Side-chain replacements in a minibinder against a bacterial tail protein

The starting design is a 64-residue minibinder that lays a short strand and two helices against its target, a bacterial tail protein.

Starting design: SNFNFTLNRRTTPESMRAALPKLEALYEIMKEAIEKFGGDEEERFNLAFLKPFIEFLEKRLERQ

Target: MGVKLGLDAVIKFKAGGQAGGGSWTEMPNVRDVTLNLEGSEADATRRGSGGWRAVLLAIQDAAVEFEMVWDTADAGFAAMRDSFLNREMVGLQVLDANDGEGLQADFQVMSFTRNEPLEEVITVSVTAKPTYSATPPSWIEPEGGGGGGGGS

The binder's strand pairs with the backbone of target Leu35, Leu37 and Gly39. Its second helix covers a largely hydrophobic surface that includes target Leu103, Pro130, Pro137 and Trp139. All structures and binding effects described here are computed predictions, not laboratory measurements. Each candidate is made from and compared with the current lead, initially the starting design.

Carrying Phe5Met in its strand, the binder is predicted to bind worse than the current lead. Phe5 pairs with the backbone of target Leu37, but the methionine candidate cannot be placed reliably, leaving the cause uncertain.

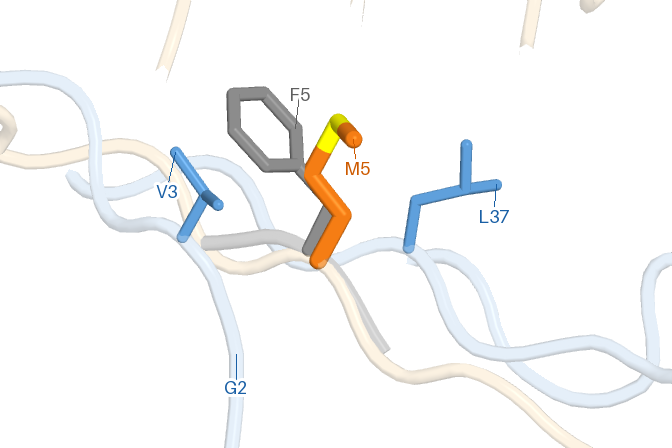
Phe5Met beside target Gly2, Val3 and Leu37, with the old side chain gray, the new one orange and target residues blue. In every panel, a dashed line is a polar contact in that particular model; some don't hold up in repeat predictions, and the text doesn't count them.

Phe5Gln, at the same position, is predicted to strongly disfavor complex formation. No dependable binding geometry emerges, though a polar amide may be a poorer substitute for the ring than nonpolar methionine.

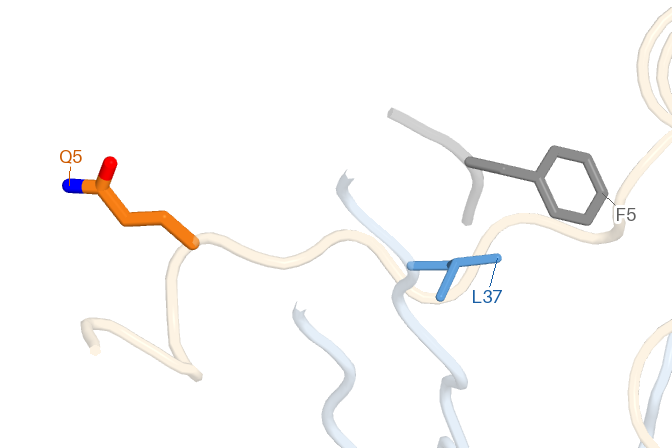
Phe5Gln, superimposed on the earlier design's pose, beside target Leu37.

The second helix is altered by Glu55Lys. The modelled grip stays much as it was, and the replacement is not kept. Lysine still rests against target Trp139 and adds a salt bridge to target Glu141, while binder residues 7 to 9 lose contacts with target Leu7, possibly offsetting the gain.

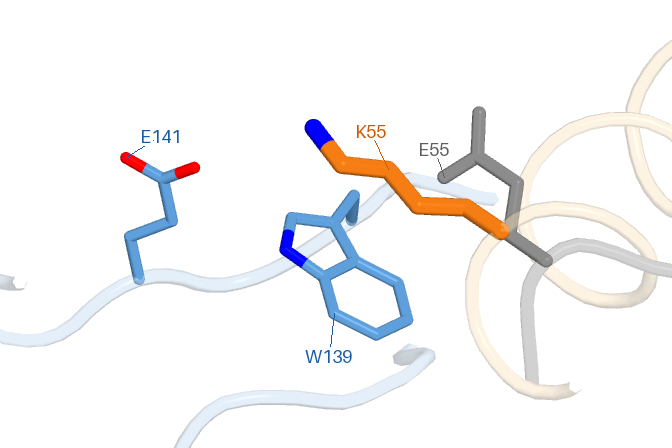
Glu55Lys with target Trp139 and Glu141.

With Phe49Asp in the second helix, the binder is expected to bind far worse. The ring sits among target Ala62, Leu103, Pro130 and Pro137. The aspartate candidate has no trustworthy placement, plausibly because burying a charge in this nonpolar pocket is costly.

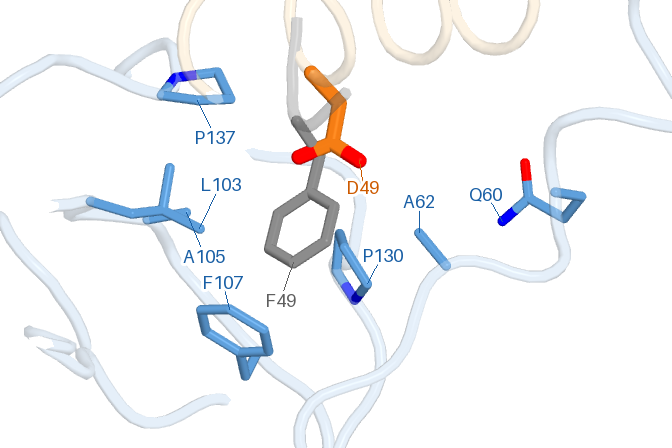
Phe49Asp among target Ala62, Leu103, Pro130 and Pro137.

Phe49Met likely disfavors complex formation in the model. Methionine keeps target Ala62, Pro130 and Pro137 within reach but loses Leu103, suggesting that a flexible nonpolar chain fills the pocket less fully than a ring.

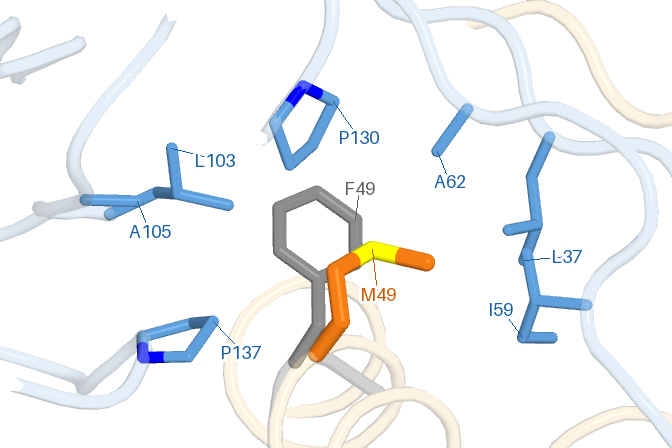
Phe49Met among target Ala62, Leu103, Pro130 and Pro137.

The strand is altered by Phe3Ile, which loosens the predicted grip. Phe3 lies against target Leu37 and Gly39, and a flat ring may suit the space over glycine better than a branched chain. The isoleucine candidate's placement is too uncertain to confirm this.

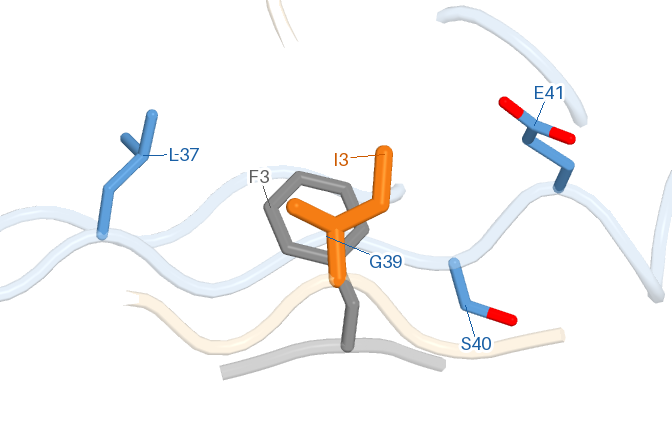
Phe3Ile beside target Leu37, Gly39, Ser40 and Glu41.

Carrying Phe45Tyr in the second helix, the binder is predicted to bind better and becomes the current lead. The ring retains its contacts with target Pro130, Thr131, Tyr132 and Pro137, reaches Ser133 and Pro136, and gains a hydrogen bond to the target's Asp106 backbone. The hydroxyl appears to add a polar anchor without sacrificing packing.

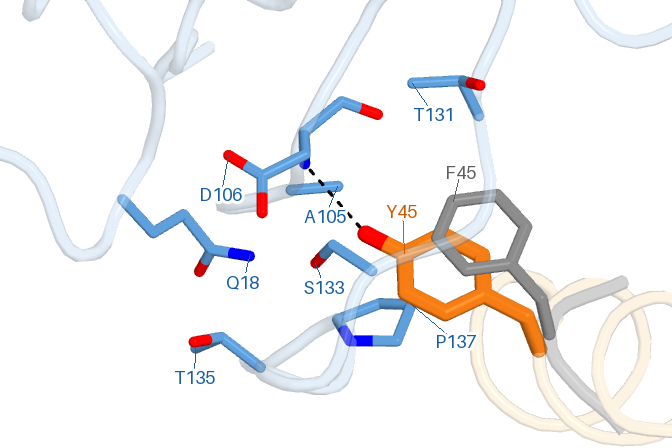
Phe45Tyr with target Asp106, Thr131, Ser133 and Pro137.

Pro52Val, midway along the second helix, is expected to leave complex formation essentially unaffected and is not adopted. Both residues touch target Leu103, Pro137, Ser138 and Trp139, so either small nonpolar side chain seems adequate.

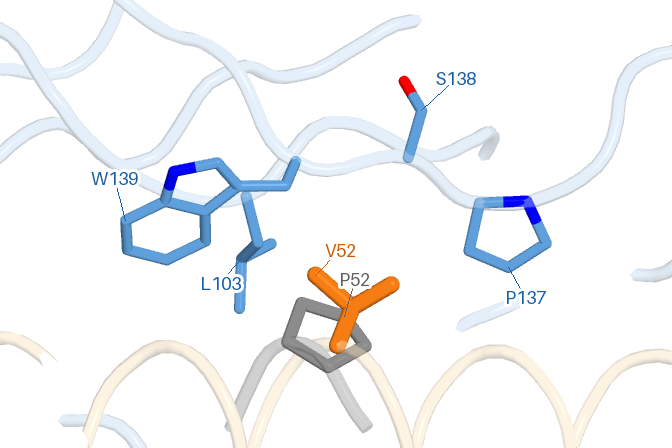
Pro52Val against target Leu103, Pro137, Ser138 and Trp139.

The binder is altered by Glu55Val, and its computed grip loosens. Valine preserves the contact with target Trp139, so local packing does not explain the result. Its low helix propensity may contribute, as may shifts elsewhere, including binder Tyr45 losing target Ser133.

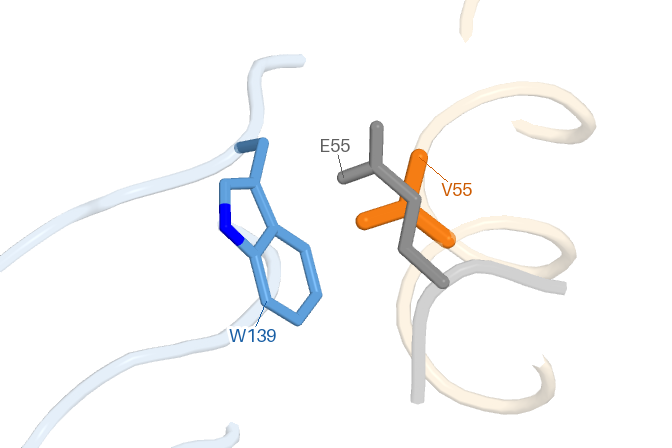
Glu55Val beside target Trp139.

With Phe5Leu in the strand, predicted binding is far worse. Backbone pairing with target Leu37 survives, but binder Leu7 loses target Leu7, and binder Tyr45 trades its hydrogen bond to target Asp106 for one to Thr131. Since methionine and glutamine also fall short, the ring may help position the binder indirectly.

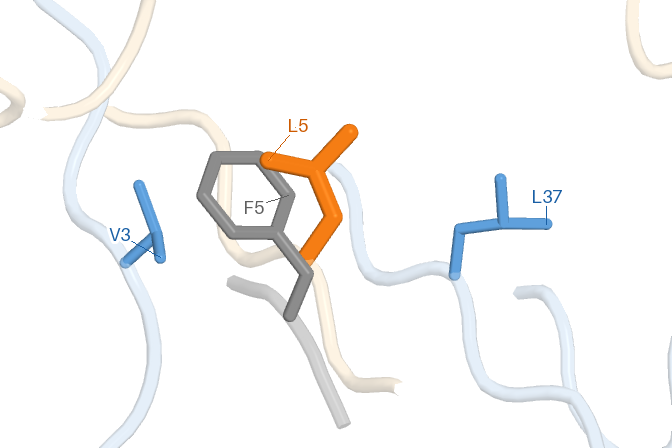
Phe5Leu near target Val3 and Leu37.

Phe56Met, in the second helix, is predicted to favor complex formation and joins Tyr45 in the current lead. Methionine occupies nearly the same pocket, touching target Leu7, Leu35, Val94, Gly102, Leu103 and Trp139, though no longer Leu95. A flexible chain may fit more comfortably, but the contacts alone do not establish why.

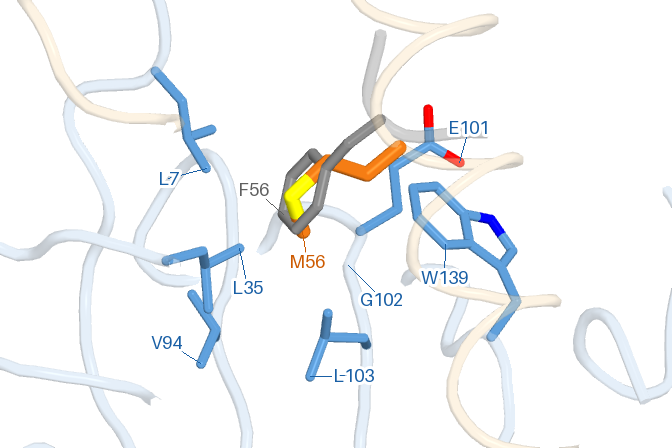
Phe56Met among target Leu7, Leu35, Val94, Leu103 and Trp139.

The end of the binder's strand is altered by Leu7Ile, greatly loosening the modelled grip. Isoleucine keeps the backbone bond to target Leu35 but loses the packing against target Leu7 and Leu35. Binder Asn8 and Arg9 also lose their backbone bonds to target Leu7, suggesting that branching near the main chain unsettles the adjoining loop.

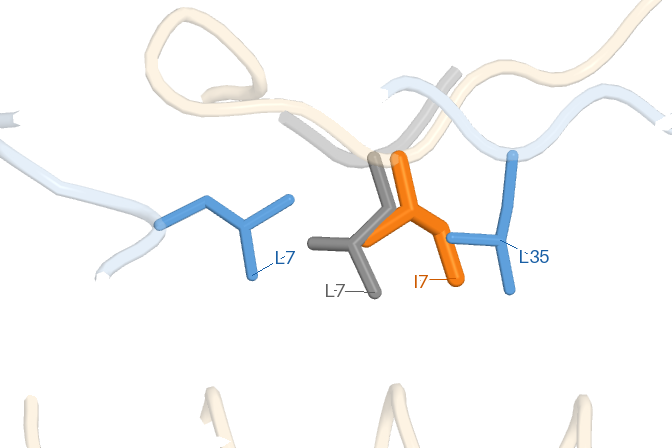
Binder Leu7Ile beside target Leu7 and Leu35.

Carrying the reversal Tyr45Phe, the binder is predicted to bind far worse. In the current lead, tyrosine hydrogen-bonds to target Gln18 and the backbone of target Asp106 and Thr135. Phenylalanine forfeits these bonds along with contacts to target Ser133 and Pro136, supporting the hydroxyl's role as an anchor. Tyr45 stays.

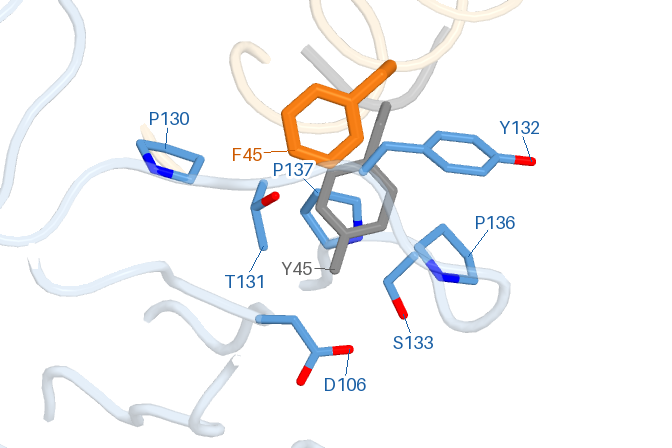
Tyr45Phe with target Asp106, Pro130, Tyr132, Ser133, Pro136 and Pro137.

Phe37Tyr, in the first helix, leaves computed complex formation about the same and is set aside. Phenylalanine touches target Trp52, whereas tyrosine makes no persistent contact, which suggests that this interaction contributes little.

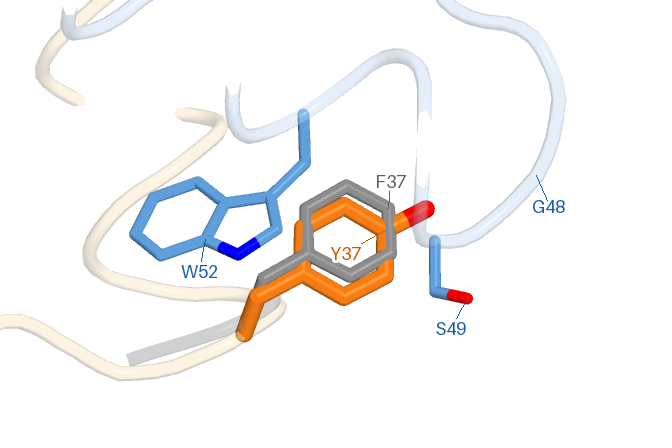
Phe37Tyr near target Gly48, Ser49 and Trp52.

The second helix is altered near its start by Glu42Gln. The predicted grip tightens, and this candidate becomes the current lead. Glutamate only grazes target Thr131 and Tyr132, while glutamine settles against both and hydrogen-bonds to the backbone of target Pro130 and Tyr132. Unlike a carboxylate, its amide can donate to a backbone carbonyl, which probably explains the closer fit.

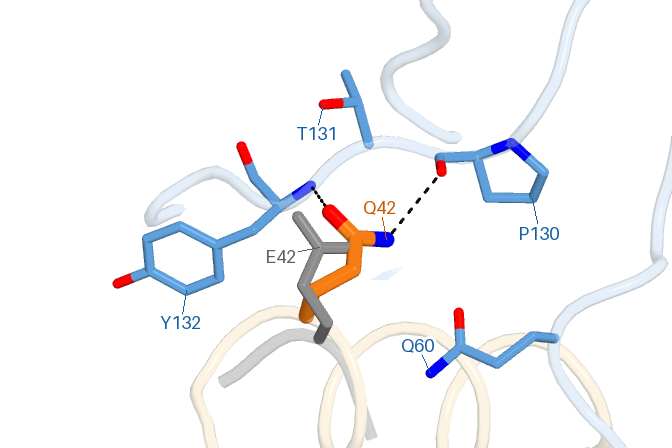
Glu42Gln with target Gln60, Pro130, Thr131 and Tyr132.

With Arg9Lys in the loop after the strand, the binder is expected to bind like the current lead, which is retained. Lysine preserves the backbone bond to target Leu7 and the contact with target Asp8. Its added salt bridge to target Asp32 brings no evident benefit, perhaps because water competes for the charges.

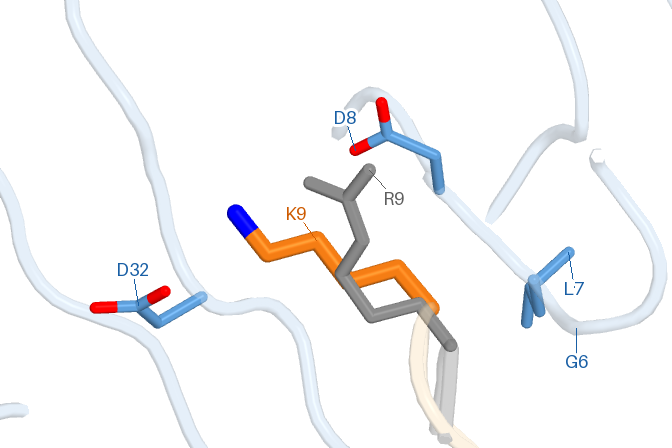
Arg9Lys with target Gly6, Leu7, Asp8 and Asp32.

Leu26Phe, in the first helix, likely leaves modelled complex formation unaffected and is not carried forward. The larger side chain gives up target Ile59 for target Gly39 and Glu41, apparently an even exchange.

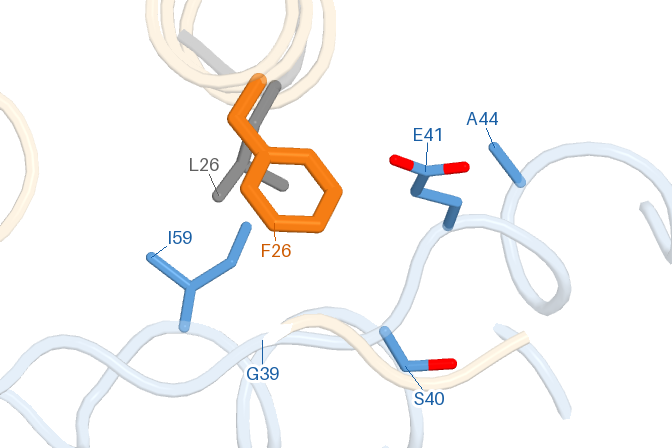
Leu26Phe near target Gly39, Glu41 and Ile59.

The best design overall carries Glu42Gln/Phe45Tyr/Phe56Met. It has a confidently modelled interface and is predicted to bind far better than the starting design.

Final design: SNFNFTLNRRTTPESMRAALPKLEALYEIMKEAIEKFGGDEQERYNLAFLKPFIEMLEKRLERQ

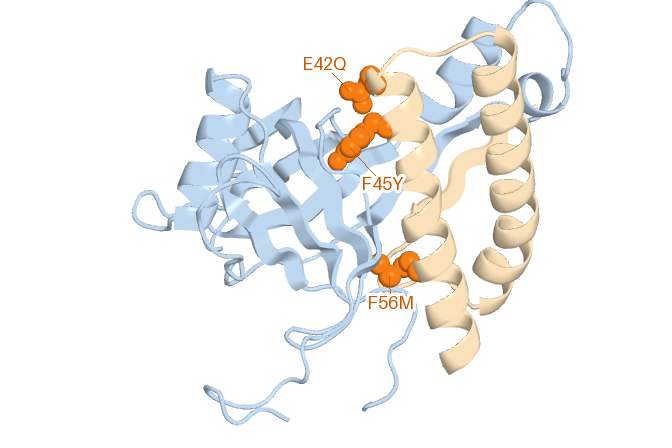
The final complex, with the target pale blue, the binder pale orange and the Glu42Gln/Phe45Tyr/Phe56Met side chains as orange spheres.

Against this target, the predictions favor a binder strand paired along target Leu35 to Gly39, with phenylalanine at binder positions 3 and 5 and leucine at 7. On the binder's second helix, they favor nonpolar side chains matched to each pocket: phenylalanine at 49, a small residue such as proline or valine at 52, and methionine at 56. They also favor neutral side chains that hydrogen-bond to the target backbone in and beside its Thr131 to Pro137 loop, as binder Gln42 and Tyr45 do.

The predictions argue against a negative charge or methionine at binder position 49, valine at 55, loss of the hydroxyl at 45, and even conservative nonpolar replacements in the strand. Binder positions 9, 26 and 37 tolerate the replacements tried, and added salt bridges from positions 9 and 55 bring no predicted advantage.